Student: How does a small protein grip a site made largely of loops, where charges of both signs lie among tyrosines? That is the problem posed by D,D-heptose 1,7-bisphosphate phosphatase.

The target sequence is: MKRAVFLDRDGTINYDKGYTYKLEDLKIYDDIIPILKKYYDSGYIIIVISNQSGINRGYFTVNDMKKFNDGIKRIFMEHGIVISDFYFCPHKPEENCECRKPKTGMVEQAVKKYGIDLKNSIVIGDRDDIDGELARNLGIKFIKVHGYSAP

The starting minibinder is: MPGLEPLERELLERLLYYRKRGEESKMDPEDRDQAIKILRRYYHETARPGESYEEFVRRLMRQ

Backbone model:
């Protein structure tokens, strides 16, 4: 079984300008590649897990998100890191789905699909209240990057 | 607001509208959080030399 990095997207991989969806706005943080390279070279697979409520809010489309994700995938590949998959939740909070972080549905789908060793896997993200809580709900390690302060 | 995409302008104007009225809690919480990100980026891109974030926000709210 493979260990995984369950990797947050906006604010962790890329700068988040608020409902980020345009490929021209894609800008990668300088620190994320070295951090992930450590895990990737140790045999972890990389799985992106993101909340994308802008889709069900009608602000952008699934296709917009997929183009943005393809840009991320290309940049990571240029640094020798293959992203195994992207999972997303298009729901608004009030839709009461099972996939929106900090709920575990997207991770559970990935564990089933890839036969992941969950207990030895990790979450990497920028928000304690979302990604940290996701990790707590899964009973696994959380690594925080970038730390947002709300104004 | 020059330099903002239509969605960004709508969200920022909505944030400022509710802030002017002391009613920011009435804005959808996720839209509010995203509008704050838009506001901080807009500050970074368009603030006057030496203008603090607080001064910038006050200037926008007067418009």
């Amino acid at each position: 079984m493979k260990r995984a990095v369950f990797l947050d997207r906006d604010g962790t991989i890329n700068y988040d300008k608020g409902y980020t969806y345009k490929l021209e706005d894609l800008k990668i943080y300088d620190d994320i590649i070295p951090i992930l390279k450590k895990y990737y070279d140790s045999g972890y697979i990389i799985i992106v897990i993101s909340n994308q409520s802008g889709i069900n809010r009608g602000y952008f489309t699934v296709n917009d998100m997929k183009k943005f994700n393809d840009g991320i995938k290309r940049i990571f590949m240029e640094h020798g890191i293959v992203i195994s998959d992207f999972y997303f939740c298009p729901h608004k909070p009030e839709e009461n789905c099972e996939c929106r972080k900090p709920k575990t549905g997207m991770v559970e789908q990935a564990v089933k699909k890839y036969g992941i060793d969950l207990k030895n896997s990790i979450v990497i993200g920028d928000r304690d209240d979302i990604d940290g809580e996701l990790a707590r709900n899964l009973g696994i390690k959380f690594i925080k990057v970038h730390g947002y302060s709300a104004p | 607001m020059p330099g903002l995409e239509p969605l960004e302008r709508e969200l920022l104007e909505r944030l400022l509208y509710y802030r002017k009225r002391g009613e920011e809690s009435k804005m959808d919480p996720e839209d509010r959080d995203q509008a704050i990100k838009i506001l901080r980026r807009y500050y970074h891109e368009t603030a006057r030399p030496g203008e603090s974030y607080e001064e910038f926000v006050r200037r926008l709210m007067r418009q």

Tutor: It has to fit both the shape and the charges. All structures and outcomes here are computed, with nothing measured at the bench. Each candidate is made from the best design so far, which we call the baseline.

Student: The binder's Lys37, in helix 2, rests against the target's Asp16, Gly18 and Tyr148 and forms a salt bridge with Asp16. Is K37Y expected to gain or lose affinity?

Tutor: It is predicted to lose a great deal. The candidate has no reliable placement on the target. Tyrosine carries no positive charge, so losing the pairing with Asp16 is a plausible cause.

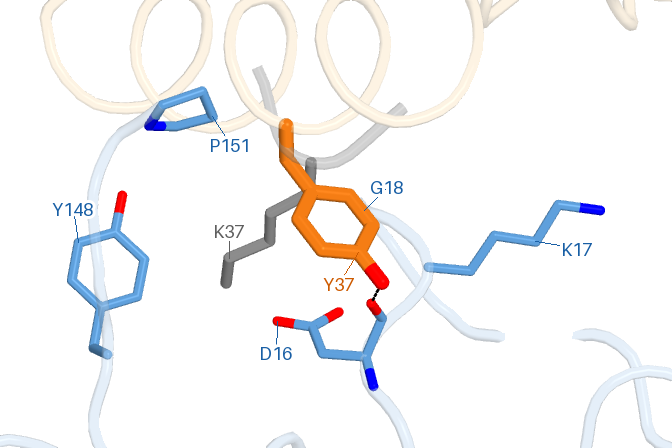
K37Y near target Asp16, Lys17, Gly18, Tyr148 and Pro151, with the old side chain gray, the new one orange and target residues blue. Throughout, dashed lines are the polar contacts of just the one model drawn; the text follows the consensus of the predictions, so the two can differ.

Student: K37G removes that same side chain from beside target Asp16. How does it compare with the baseline?

Tutor: It probably falls far short, again without a trustworthy bound arrangement. Glycine offers neither charge nor reach, and may also loosen the helix.

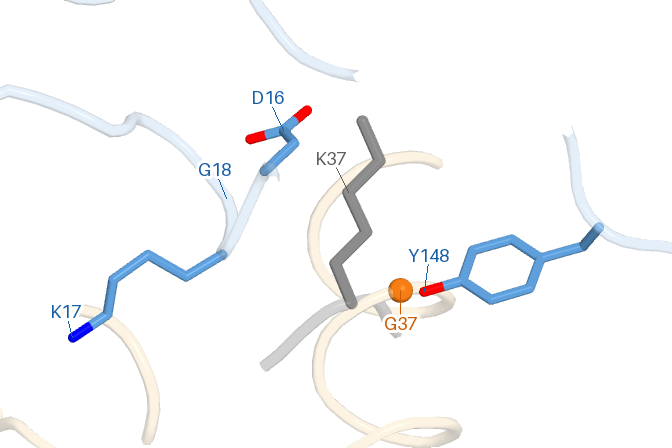
K37G beside target Asp16, Lys17, Gly18 and Tyr148.

Student: Binder Asp33, in helix 2, only grazes target Arg127. After D33E, is predicted binding more or less avid?

Tutor: More avid, the prediction suggests. Glu33 forms a salt bridge with Arg127, presumably because one extra methylene brings the acid within reach. This candidate becomes the baseline.

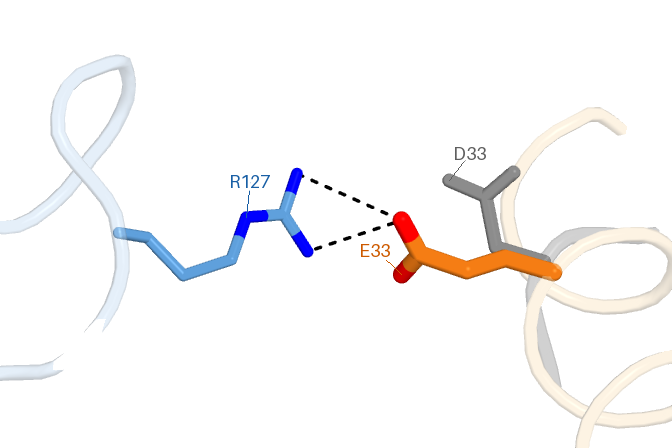
D33E beside target Arg127.

Student: In helix 2, binder Glu30 hydrogen-bonds to target Ser53 and pairs with Arg57 and Arg100. Its neighbor Asp31 pairs with Arg57 too, and hydrogen-bonds to target Tyr19 and Tyr59. Is E30M with D31N expected to gain or lose affinity?

Tutor: A large loss is predicted, with no dependable docking. Neutralizing both acids probably leaves the arginines short of partners, though the two swaps cannot be separated here.

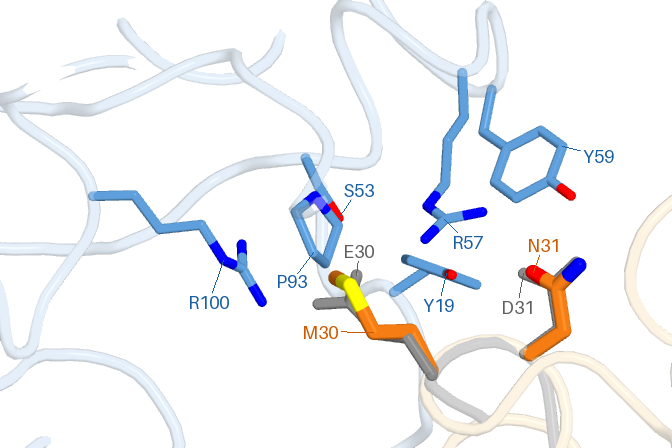
E30M and D31N, laid onto the earlier design's pose, with target Tyr19, Ser53, Arg57, Tyr59, Pro93 and Arg100.

Student: How does E30N alone fare, replacing the acid that meets target Ser53, Arg57 and Arg100?

Tutor: It probably underperforms the baseline. Asn30 still lies against Arg57 and finds a hydrogen bond to target Tyr19, but both salt bridges and the Ser53 bond disappear. A shorter, neutral amide seems unable to compensate.

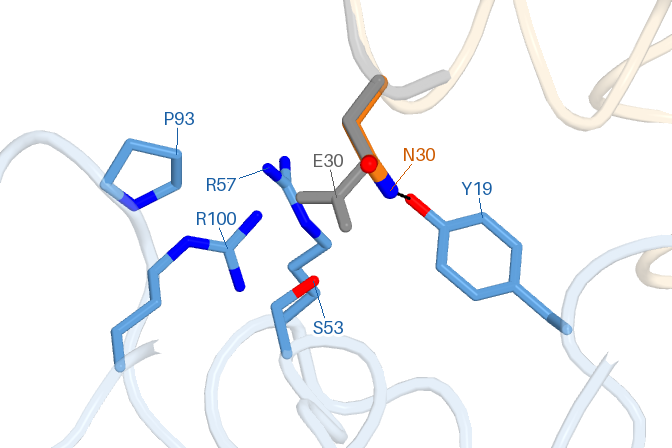
E30N among target Tyr19, Ser53, Arg57, Pro93 and Arg100.

Student: Further along helix 2, Gln34 sits against target Gly18 and Tyr19, hydrogen-bonding to the latter's backbone, while binder Ile38 brushes target Lys17 and Gly18. Is predicted binding more or less avid after Q34R with I38M?

Tutor: Less avid, as modelled. Both new side chains contact Gly18. Arg34 moves its hydrogen bond to the Gly18 backbone and pairs with target Asp16, while binder Lys37 loses its packing there. The arginine may compete with that lysine, but neither swap is isolated.

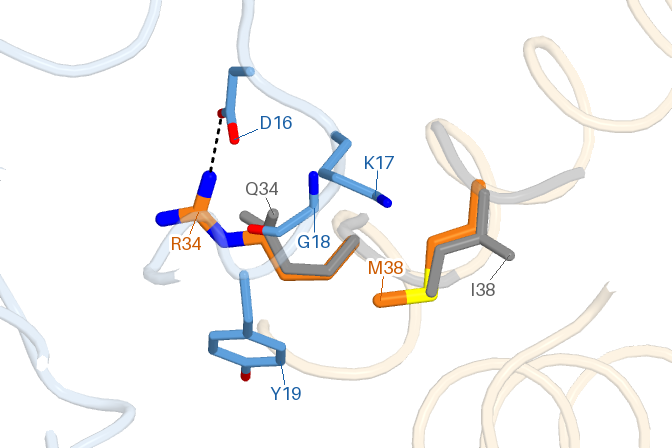
Q34R and I38M along target Asp16, Lys17, Gly18 and Tyr19.

Student: Binder Lys37 pairs with target Asp16 and touches Gly18; Arg40, a helical turn later, now hardly reaches target Pro151. Is K37R with R40F predicted to gain or lose affinity?

Tutor: It is expected to lose heavily. Arg37 keeps the salt bridge and touches target Tyr148, and Phe40 settles against Pro151. Arg37 also lies near the target's positive Arg127, so repulsion may contribute, but the contacts do not readily explain so large a drop.

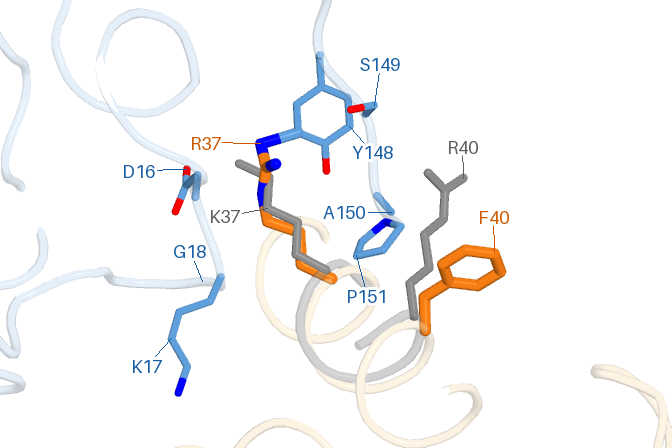
K37R and R40F with target Asp16, Lys17, Gly18, Tyr148 and Pro151.

Student: E30G removes the acid facing target Ser53, Arg57 and Arg100, and R41Y replaces a helix 2 arginine lying against target Lys17. How does the pair compare with the baseline?

Tutor: It probably does far worse, and its position on the target is uncertain. Given E30N, losing the acid is a reasonable suspect; the tyrosine's own effect is unknown.

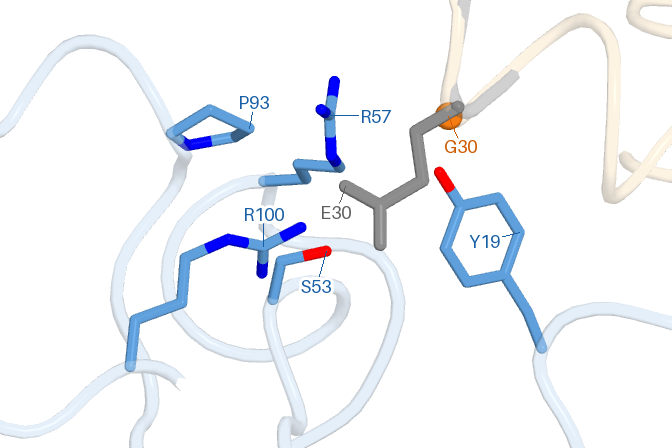
E30G, laid onto the earlier design's pose, with target Tyr19, Ser53, Arg57, Pro93 and Arg100.

Student: Q34F replaces the amide that bonds to the backbone of target Tyr19. Is modelled binding more avid or less?

Tutor: Less, by the prediction. Phe34 covers target Lys17, Gly18 and Tyr19 but cannot make that hydrogen bond. Binder Lys37 and Arg41 also lose packing along this loop, suggesting that bulk here disturbs the neighbors.

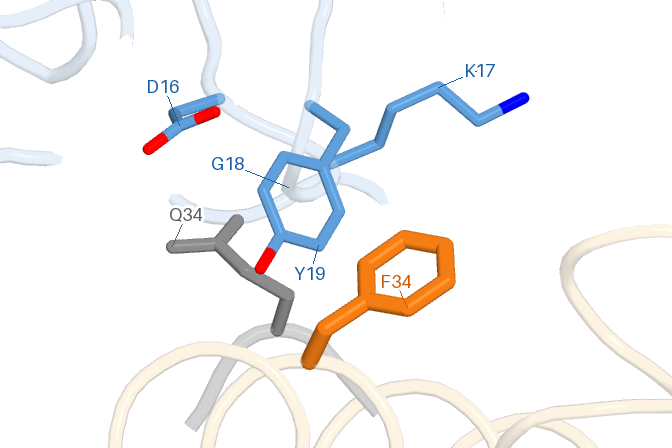
Q34F against target Asp16, Lys17, Gly18 and Tyr19.

Student: Binder Asp31 links target Tyr19, Arg57 and Tyr59. Is D31Y predicted to gain or lose affinity?

Tutor: A sharp loss is expected. No convincing complex emerges. A large neutral ring presumably cannot replace a compact acid that serves an arginine and both tyrosines.

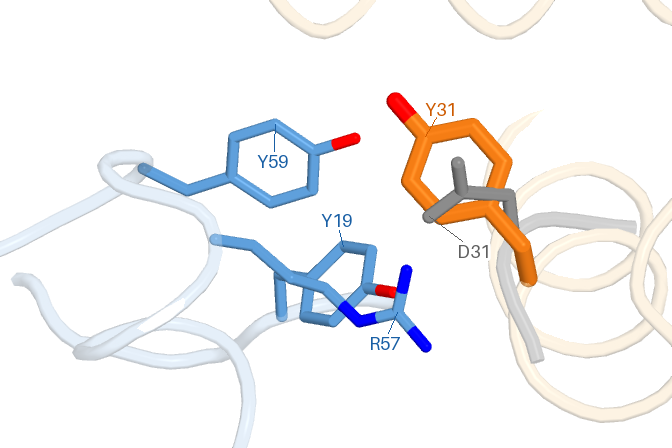
D31Y, laid onto the earlier design's pose, with target Tyr19, Arg57 and Tyr59.

Student: How does K37P compare, at the lysine touching target Asp16 and Gly18?

Tutor: It probably trails the baseline badly, with the binding geometry unresolved. Like tyrosine and glycine, proline forfeits the salt bridge. Lacking a backbone amide hydrogen, it may distort helix 2 as well.

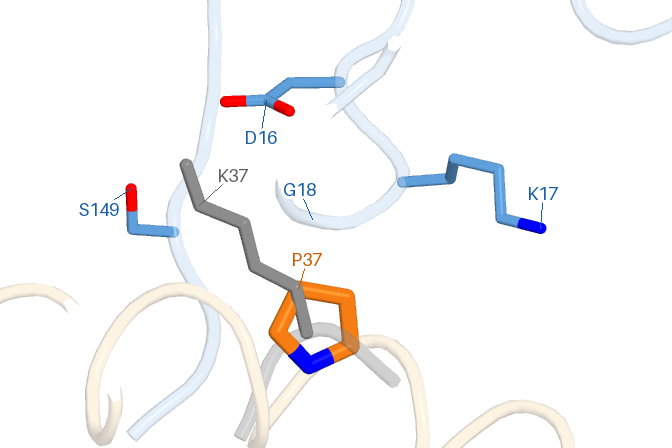
K37P near target Asp16, Lys17, Gly18 and Ser149.

Student: Binder Glu33 pairs with target Arg127. After E33Y, is the binder expected to hold on more or less avidly?

Tutor: Much less avidly, it is predicted. Tyr33 leans on Arg127 without the charge pairing. Binder Glu30 gains contact with target Tyr19 but loses its Ser53 bond and Arg57 salt bridge, so the damage appears to spread.

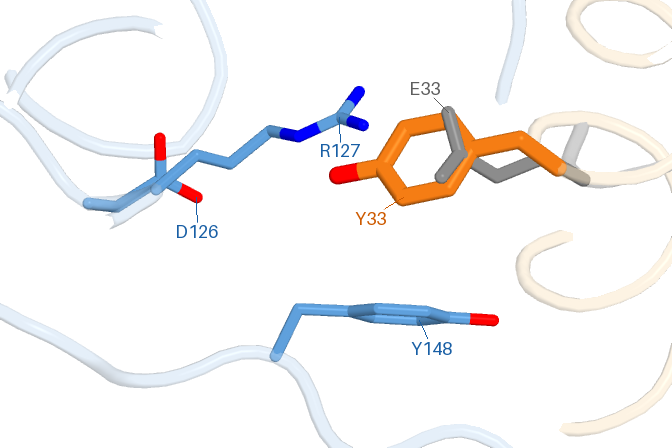
E33Y with target Asp126, Arg127 and Tyr148.

Student: Asp28, in the binder's loop before helix 2, pairs with target Arg57 but sits near the negative Glu94. Is D28Y predicted to gain or lose affinity?

Tutor: A steep loss is expected. Tyr28 scarcely meets either residue, and binder Glu30 and Asp31 lose packing against target Arg57 and Tyr59, respectively. The salt bridge seems worth more than any relief from repulsion.

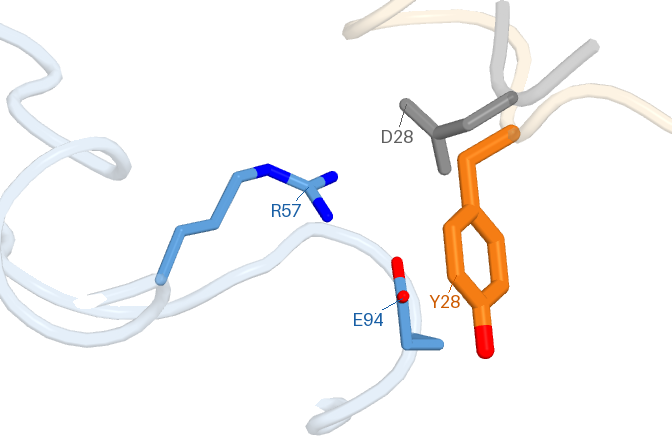
D28Y near target Arg57 and Glu94.

Student: Binder Lys20, in helix 1, has no lasting target contact, while Gln34 meets target Gly18 and Tyr19. How does K20R with Q34N compare?

Tutor: It probably outperforms the baseline, and both swaps carry forward. Arg20 likewise finds no steady partner, and Asn34 preserves the packing and the backbone hydrogen bond. The shorter amide may fit more neatly, but unchanged contacts do not explain the gain or assign it to either swap.

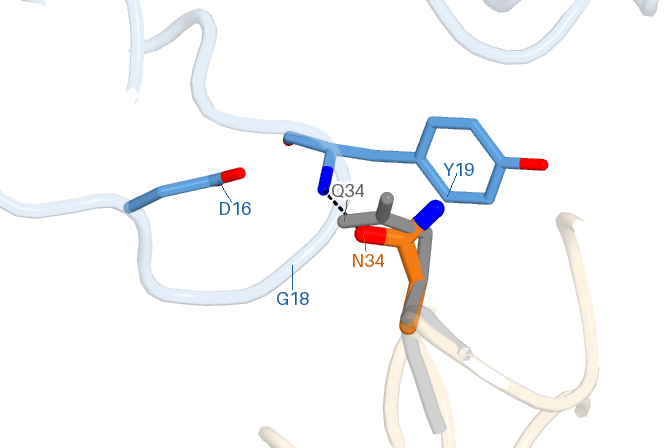
Q34N beside target Asp16, Gly18 and Tyr19.

Student: Binder Arg41 lies against target Lys17, positive beside positive. Is predicted binding more or less avid after R41H?

Tutor: More avid, as computed, so R41H joins the baseline. His41 touches target Tyr15 as well as Lys17. Binder Ile38 now meets target Gly18 and forms a backbone-to-backbone hydrogen bond with Lys17. A smaller, mostly neutral side chain may let the helix settle closer, although binder Lys37 now lies near the target's positive Arg127.

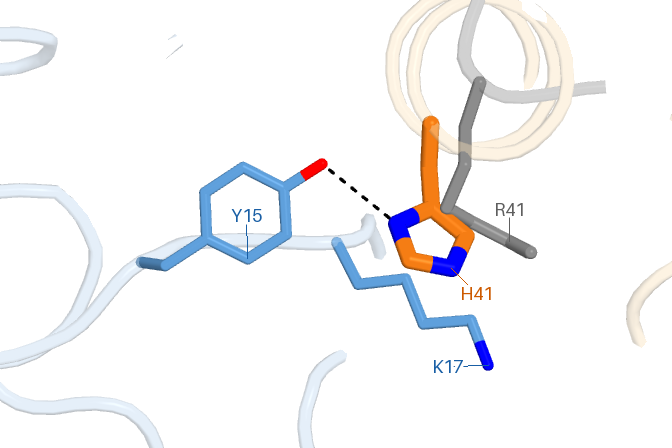
R41H with target Tyr15 and Lys17.

Student: D31Q puts an amide where the binder's acid meets target Tyr19, Arg57 and Tyr59. Does modelled affinity rise or fall?

Tutor: It is predicted to fall a long way. Gln31 touches Arg57 and keeps the Tyr59 hydrogen bond, but loses the salt bridge and the Tyr19 bond. Binder Ile38 and Tyr42 lose packing too. Polarity alone seems insufficient; charge and short reach probably both matter.

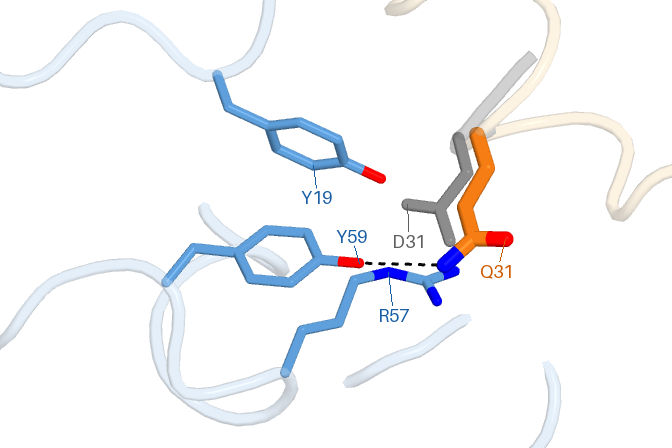
D31Q among target Tyr19, Arg57 and Tyr59.

Student: Glu5, in the binder's opening loop, pairs with target Lys22 close to the negative Glu24. How does E5D compare?

Tutor: It probably matches the baseline, which stays as it is. Asp5 keeps the salt bridge and avoids Glu24, so either acid seems adequate.

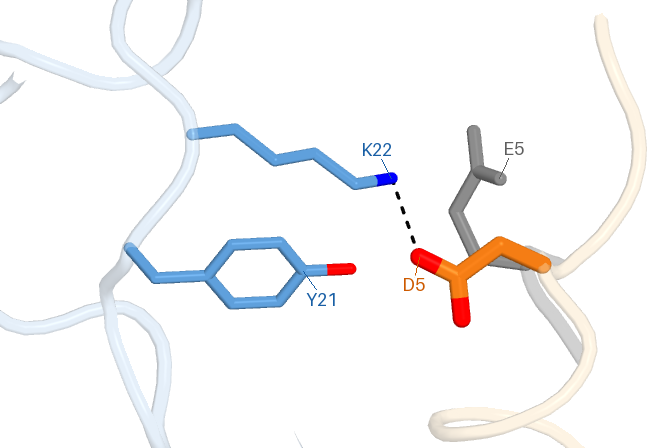
E5D near target Tyr21 and Lys22.

Student: Binder Leu7, in helix 1, rests on target Tyr59. Is modelled binding more or less avid after L7V?

Tutor: Apparently neither; predicted binding is about the same, and leucine stays. Val7 still reaches Tyr59, and binder Leu11 joins it, perhaps offsetting the smaller side chain. New links from binder Tyr42 to target Lys17 and binder Glu45 to target Lys27 bring no evident benefit.

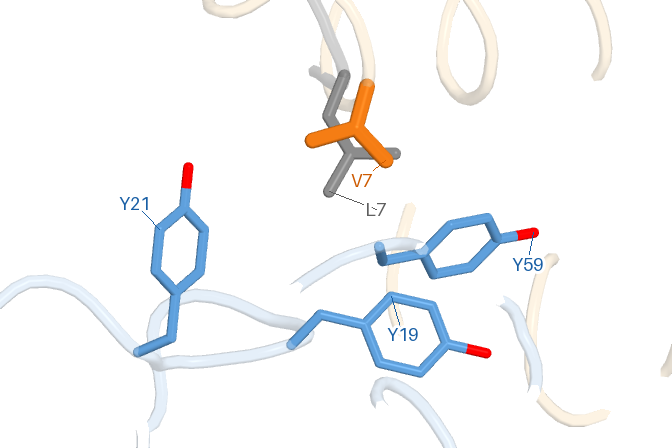
L7V with target Tyr19, Tyr21 and Tyr59.

Student: Binder His41 touches target Tyr15 and Lys17. Is H41N expected to gain or lose affinity?

Tutor: Likely neither; modelled affinity holds, and histidine stays. Asn41 keeps the Lys17 contact, though the Tyr15 contact and some neighboring packing go. Shedding arginine's charge or length may therefore matter more than having a ring.

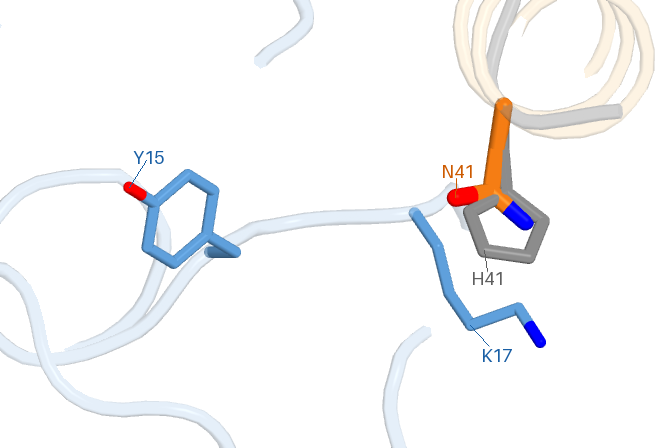
H41N beside target Tyr15 and Lys17.

Student: Which design comes out best overall?

Tutor: The one carrying K20R, D33E, Q34N and R41H, which is predicted to bind far better than the start, through a confidently modelled interface.

Its sequence is: MPGLEPLERELLERLLYYRRRGEESKMDPEDRENAIKILRHYYHETARPGESYEEFVRRLMRQ

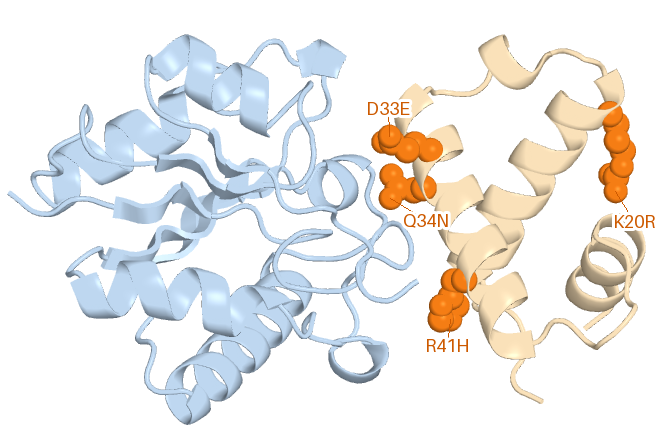
The whole final complex, with the target pale blue, the binder pale orange and side chains that differ from the start as orange spheres.

Student: What does this target want from a binder?

Tutor: The predictions favor an interface carried by helix 2 and the loop before it. Binder Asp28, Glu30 and Asp31 surround target Arg57, with Glu30 also reaching target Ser53 and Arg100, and Asp31 bonding to target Tyr19 and Tyr59. Binder position 33 does best with an acid long enough to reach target Arg127.

Along the target loop from Tyr15 to Tyr19, they favor a binder lysine at 37 to pair with Asp16, an amide at 34 for the backbone hydrogen bond, and a modest, largely neutral residue at 41, such as histidine or asparagine. Binder positions 5 and 7 look more forgiving, accepting a shorter acid and a smaller hydrophobic side chain, respectively.

They argue against neutralizing the central acids, replacing Lys37, adding bulk at 34, or leaving arginine at 41 beside target Lys17. Aromatic packing appears to be a poor trade here for a well-placed salt bridge or hydrogen bond.